# Minibinder designs against a Halosimplex DUF7344 domain-containing protein

Target, the DUF7344 domain-containing protein: MTVDDEDELDTAFELLADRRRRAVVEFLRAAPRGALELPALVDAVATECEADPDALASSLHHRHLPKLDDAGVVEFDREEGVVSYDSHPLVERCLDVAQSYRSDQWMHRSSKSD

Starting binder: SLLEAMIRSDASRARMRDNPNLSAEELREMIRIFREYIRLLEESYARTGSSFVEELIDWARDLLAEAERRLRAA

Co-folded model of the target and the binder:
């Protein structure tokens, strides 16, 4: 494992700042062959984030998927309507750490309002 | 580095989860690790404003508080 500089980690943190972008990556990582058709991805993320599906589809298509694609985290095939995960070690590390903590119910000492 | 601090903090979290009777010396080491991690996360938050970093800080403070609680009870 190589040590990455603070700029690369800060970039990953900025990519993951939006719950919708985090959910996109999480669902894609869990999907068979790391890919989902856009309608299925929208439905999954909308349910997880309690978001309006039509508004979410628009924001994923025009803002969030392009941002993730530009960063090399996903590939969005507009012609086939398929989004696939394009493995990103720092993003994976960040999500794994966050998931580990959310799964640790043995610590309920502070306010938990997410 | 922040990445190293993140890796060390996650390893320490796993040890606390798996080992309810950690020694005072082990707990003091974990407290140092969590405090350094929080310090570096706060610097990243100042640079990025990222809500993801804010969440990591909140969770790291929970880890620190738990280690401190165990140290007081040890």
């Amino acid at each position: 494992m190589t040590v990455d500089d603070e700029d690369e980690l800060d970039t990953a943190f900025e990519l993951l700042a939006d719950r919708r972008r985090r959910a996109v990556v999480e669902f894609l990582r869990a999907a068979p062959r790391g890919a989902l058709e856009l309608p299925a991805l929208v439905d999954a993320v909308a349910t997880e984030c309690e978001a309006d599906p039509d508004a979410l589809a628009s924001s994923l298509h025009h803002r969030h998927l392009p941002k993730l694609d530009d960063a090399g985290v996903v590939e969005f095939d507009r012609e086939e309507g398929v989004v696939s995960y394009d493995s990103h070690p720092l993003v994976e590390r960040c999500l794994d750490v966050a998931q580990s903590y959310r799964s640790d119910q043995w610590m309920h000492r502070s306010s938990k309002s997410d | 580095s922040l990445l190293e601090a993140m890796i060390r903090s996650d390893a320490s979290r796993a040890r606390m989860r798996d080992n309810p009777n950690l020694s005072a010396e082990e707990l003091r080491e974990m407290i140092r690790i969590f405090r350094e991690y929080i310090r570096l996360l706060e610097e990243s938050y100042a640079r990025t404003g990222s809500s993801f970093v804010e969440e990591l800080i909140d969770w790291a403070r929970d880890l620190l508080a738990e280690a401190e609680r165990r140290l007081r009870a040890a």

All structures and all gains, losses and ties in binding are computed estimates, not measurements.

## E55→R/L56→Q/L63→K

With these replacements in the binder's third helix, predicted binding got far worse. No reliable pose emerged. E55 had formed a salt bridge with target R22, while L56 and L63 had rested against target F13 and M107. Likely costs were charge repulsion and polar groups at greasy contacts. The starting binder remained the template.

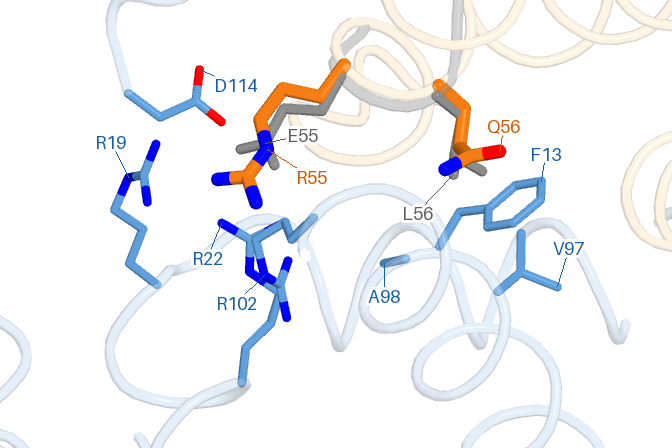
L56→Q and E55→R overlaid on the template's pose near target F13 and R22, with old side chains gray, new ones orange and target residues blue. Each close-up shows one of several predicted models, with close polar atoms joined by dashes; the text counts only contacts that most of the models share.

## F52→I/R69→D

For modelled binding, this pair was highly detrimental. Binder F52, early in helix 3, had nestled among target F13, L16, R22, C94 and A98, whereas R69 had no consistent partner. The variant's placement was uncertain, but a smaller, branched isoleucine plausibly underfilled that pocket.

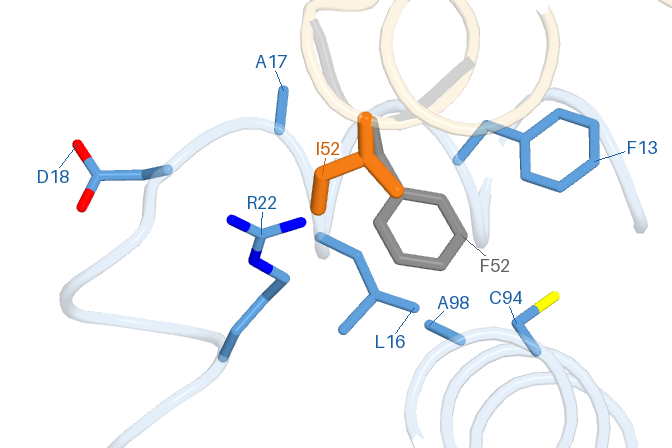
F52→I overlaid on the template's pose among target F13, L16, R22, C94 and A98.

## L3→S/F52→Y

This mutant was expected to bind much less avidly than the template. Binder Y52 kept the pocket contacts and added a hydrogen bond to the backbone of target C94. In helix 1, S3 gave up leucine's contact with target L90 and only grazed D5 and L9. Binder T48 also lost target E14. The new bond was evidently insufficient compensation.

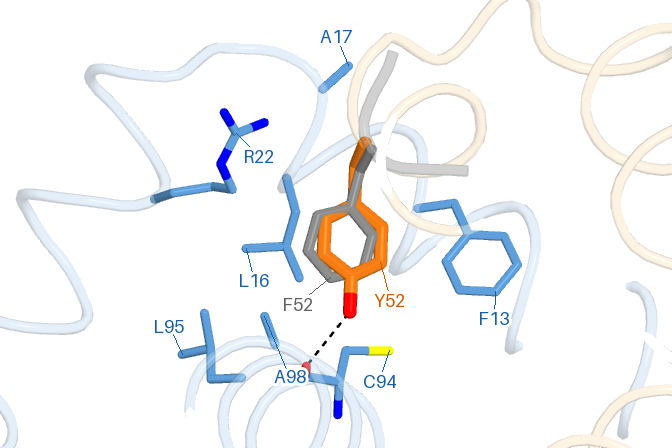
F52→Y among target F13, L16, R22, C94 and A98.

## M16→K/A65→V/R72→E

With these introduced, computed affinity fell sharply, and the binder had no dependable position. Only M16, in helix 1, had steadily touched the target, at W106. Putting a charge at that nonpolar contact was one possible cause, though the two helix 3 replacements could also have mattered.

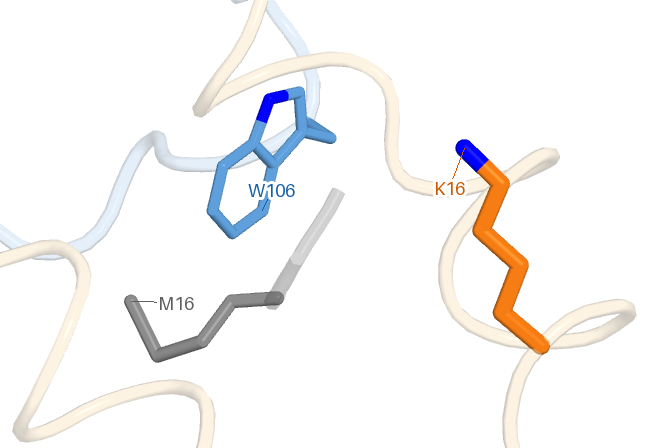
M16→K overlaid on the template's pose beside target W106.

## L2→K/R70→D

Once the binder acquired this pair, the complex was predicted to be far less stable. L2, at the start of helix 1, had lain against target L9 and F13, while R70 in helix 3 only brushed target W106. No trustworthy pose resulted, but lysine seemed a poor match for leucine's hydrophobic partners.

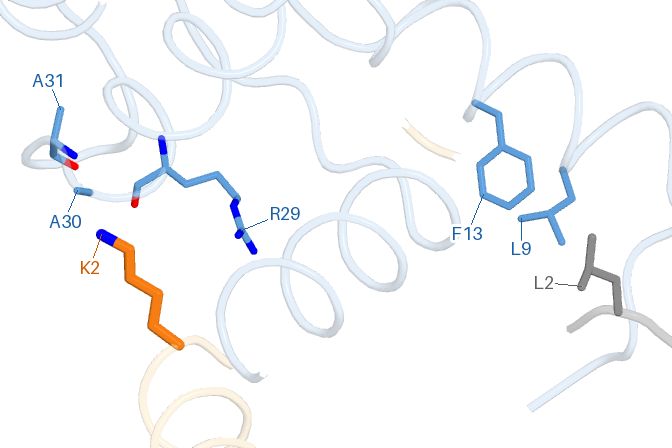
L2→K overlaid on the template's pose near target L9 and F13.

## F52→Y/L63→S

When it came to these replacements, modelled binding got much worse. Binder Y52 again hydrogen-bonded to target C94's backbone, and S63 traded packing on target M107 for a hydrogen bond to W106. Binder R13 and R17 gained polar contacts, while binder D10 and W59 lost target V97 and R102, respectively. Extra polar bonds apparently did not offset lost packing, though tyrosine's own effect was never isolated.

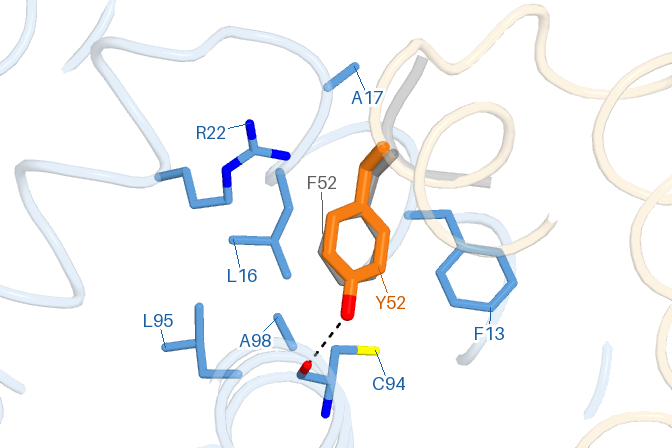
F52→Y beside target F13, L16, C94 and A98.

## M6→L/R17→L/E55→Q

This trio was strongly detrimental to predicted binding and yielded no credible pose. In helix 1, M6 had touched target F13 and V97, and R17 had leaned on target W106. Neutral Q55 could not reproduce the salt bridge to target R22, and the leucines may have fitted poorly.

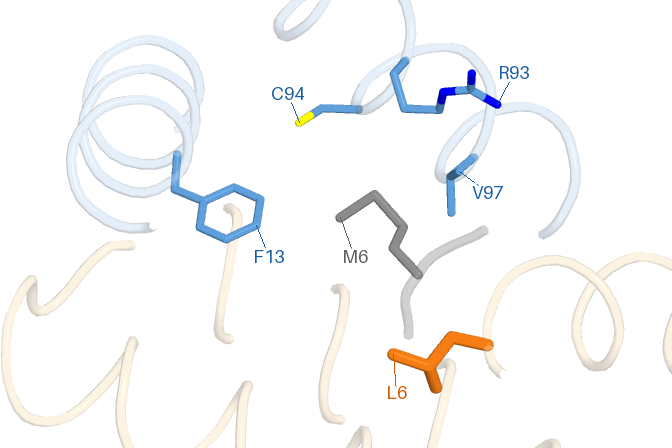
M6→L overlaid on the template's pose near target F13 and V97.

## E4→S/R47→K

This mutant was predicted to bind less avidly than the template. Binder position 4 had no steady contact either way. R47, in helix 2, had formed salt bridges with target E6 and D10, but K47 held neither, and binder T48 lost target E14. Positive charge alone seemed insufficient without arginine's reach and broad guanidinium group.

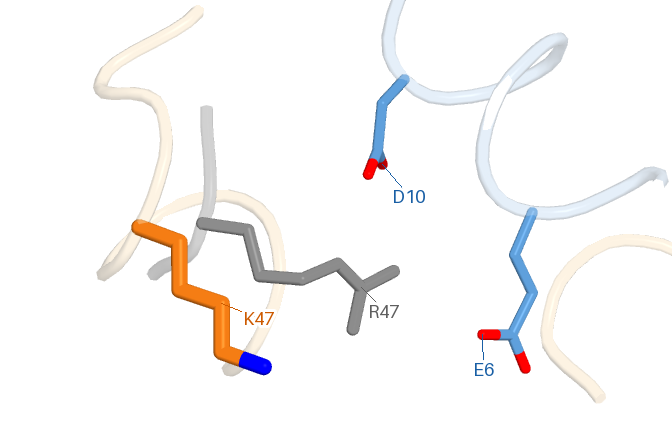
R47→K near target E6 and D10.

## D10→E/S12→A

With these helix 1 replacements, computed affinity held about steady. Binder E10 touched target V97 as aspartate had, and position 12 stayed out of steady contact, consistent with the small effect. The template was still the starting binder.

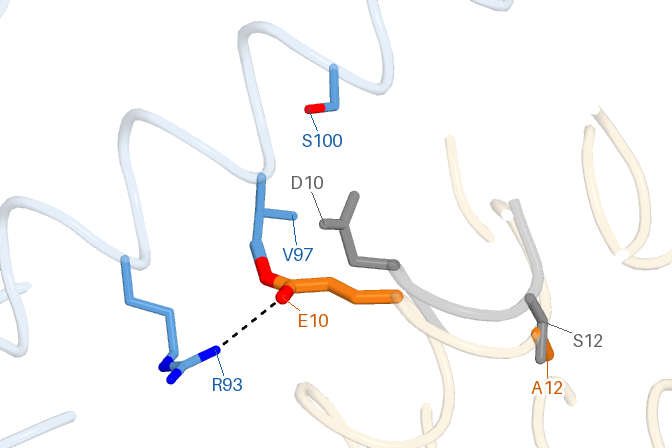
D10→E and S12→A near target R93, V97 and S100.

## M6→Y/L63→K

With this pair in the binder, the modelled complex was far less stable, and its arrangement was uncertain. A rigid tyrosine may have crowded target F13 and V97 where flexible methionine had fitted. Lysine also put a charge at the position that had touched target M107, so neither replacement could be singled out.

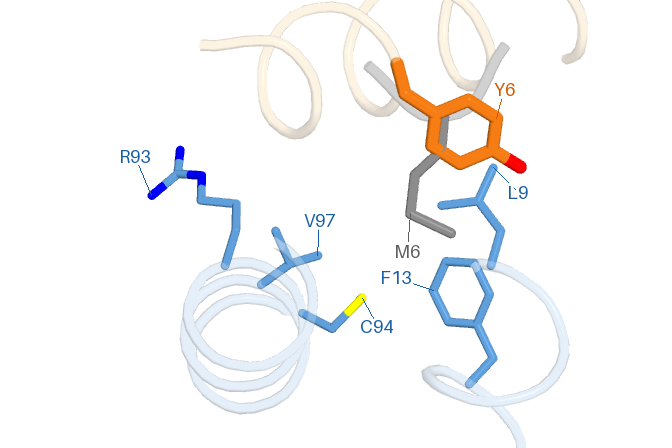
M6→Y near target F13 and V97.

## M16→L/R17→A/W59→M

As for these replacements, predicted binding got better. Binder L16 and A17 both kept contact with target W106, so long side chains seemed unnecessary there. In helix 3, M59 still lay against target A98 and Y101, though it lacked tryptophan's contact with R102. Smaller side chains may have allowed a closer fit, but the contacts showed no clear source of the gain. This design became the template.

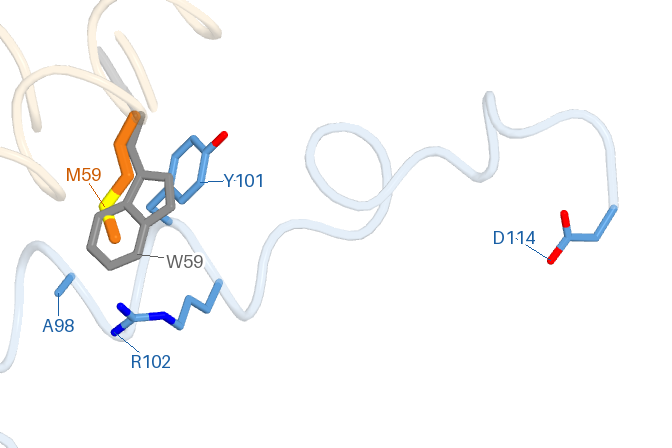
W59→M beside target A98, Y101 and R102.

## Y37→F/S44→K/E66→Q

For computed binding, this set was very detrimental, leaving no reliable pose. In helix 2, Y37 had only skimmed target V97, while S44 had hydrogen-bonded to target D10 and touched F13, a spot possibly too tight for lysine. Helix 3's E66 had rested on target W106 and formed a salt bridge with R109, which glutamine could not reproduce.

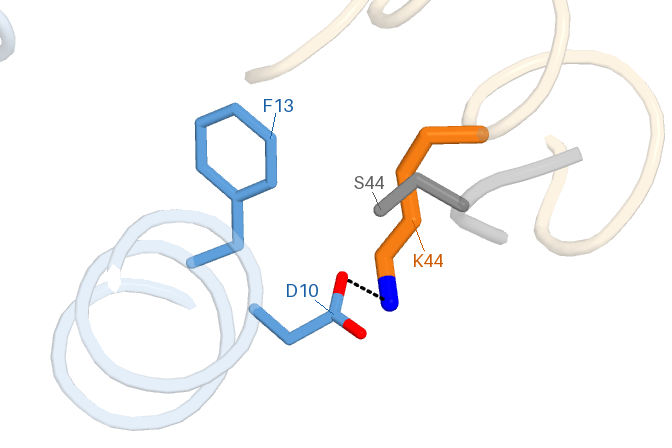
S44→K near target D10 and F13.

## L3→W/E55→D

This mutant was expected to bind less avidly than the template. Binder W3 kept target L90 and exchanged D5 for L9 and R93. Binder E55 had formed salt bridges with target R22 and R102, but the shorter D55 only grazed R102, suggesting that reach mattered as well as charge. Binder A17 also lost target W106.

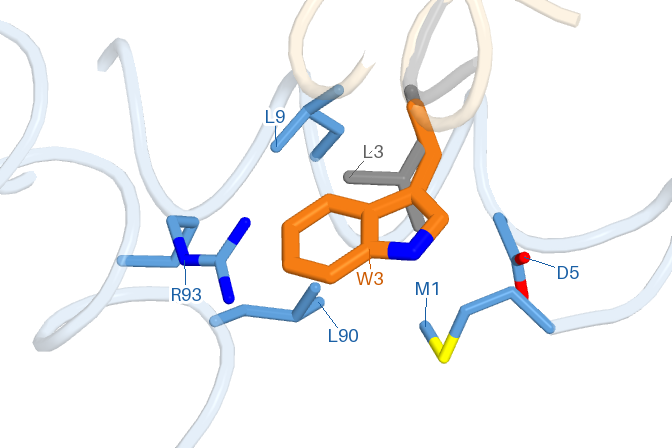
L3→W among target L9, L90 and R93.

## L16→F/A17→I/R47→D

With these introduced, predicted affinity fell steeply. Binder F16 and I17 both lost target W106, with I17 touching D104 instead, perhaps because the bulkier pair did not fit. Binder D47 lost the salt bridges to target E6 and D10, whose charge it now shared. Scattered new contacts elsewhere did not make up the difference.

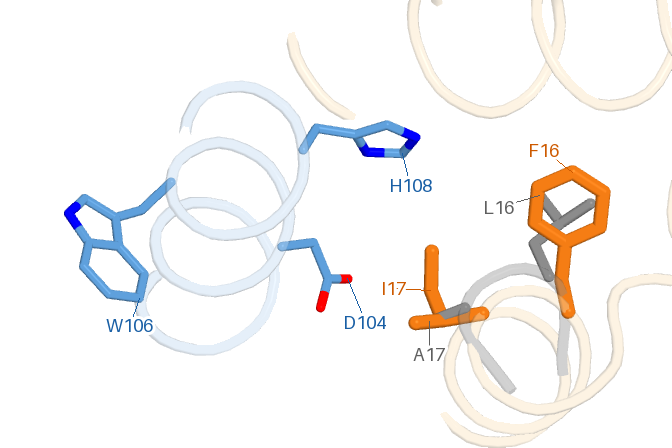
L16→F and A17→I near target D104 and W106.

## L40→G/S44→A

Once the binder acquired these helix 2 replacements, the complex was predicted to be more stable. A44 gave up serine's hydrogen bond to target D10 but stayed against F13, where a small nonpolar group may have fitted better. Binder position 40 had no steady contact before or after, and binder M6 lost target L9. The contacts did not reveal which replacement helped. Both entered the template.

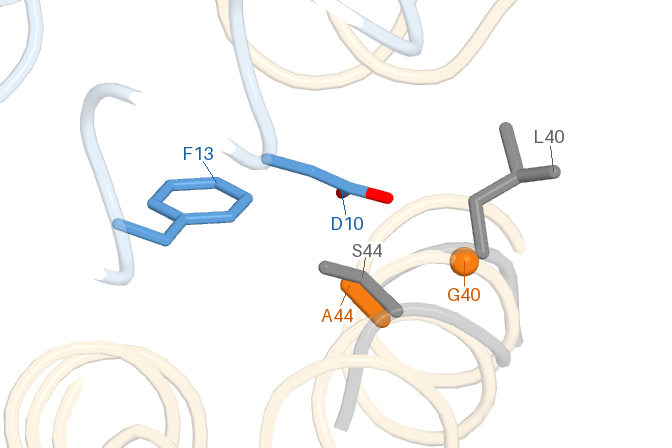
L40→G and S44→A, shown with target D10 and F13.

## R13→W/R47→N/L63→I

When it came to this trio, modelled binding got far worse. Binder W13 touched target Y101 and W106 and hydrogen-bonded to S100's backbone, but lost arginine's salt bridge to D104. Binder N47 lost its salt bridges too, and I63 shifted from target M107 to W106. New contacts around target Y101 apparently could not repay these losses, and the template stood.

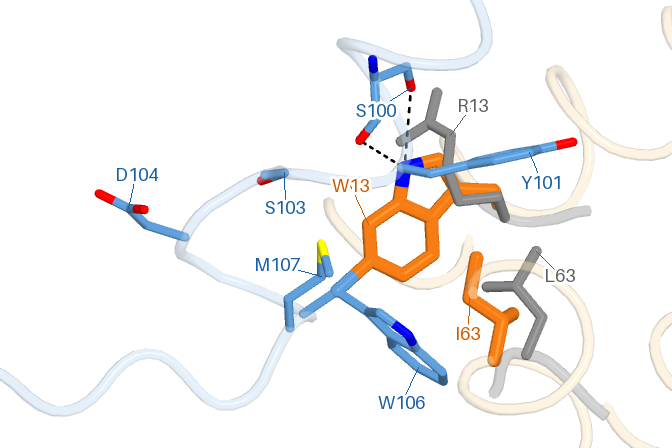
R13→W and L63→I near target S100, Y101, D104, W106 and M107.

## What the predictions favored against this target

The best design carried M16→L/R17→A/L40→G/S44→A/W59→M. It had a confidently modelled interface and was predicted to bind far better than the starting binder.

Final sequence: SLLEAMIRSDASRARLADNPNLSAEELREMIRIFREYIRGLEEAYARTGSSFVEELIDMARDLLAEAERRLRAA

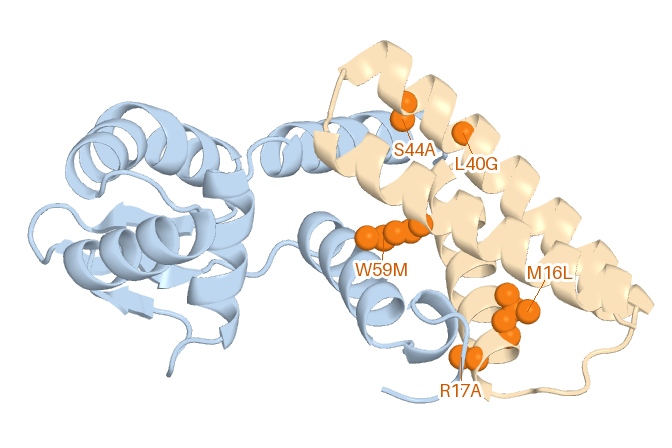
The final complex, with the target pale blue, the binder pale orange and side chains that differ from the start as orange spheres.

Replacements were always made in groups, so these preferences are inferences. The predictions favored a nonpolar surface around target F13, supplied by binder L2, M6, A44, F52, V53 and L56, with phenylalanine filling the pocket beside target C94 and A98. Further along the target, they favored modest nonpolar side chains: binder L16 and A17 against W106, M59 against A98 and Y101, and L63 against Y101 and M107.

Around that packing, the models preferred long, complementary charges: binder R47 for target E6 and D10, binder R13 for target D104, and binder E55 for target R22 and R102. They argued against shortening, neutralizing or reversing those charges, and even against lysine at 47. Also disfavored were polar or charged residues at binder positions 2, 3, 16, 56 and 63, and extra bulk at 6, 16, 17 and 44. Added hydrogen bonds alone were no guarantee of better predicted binding.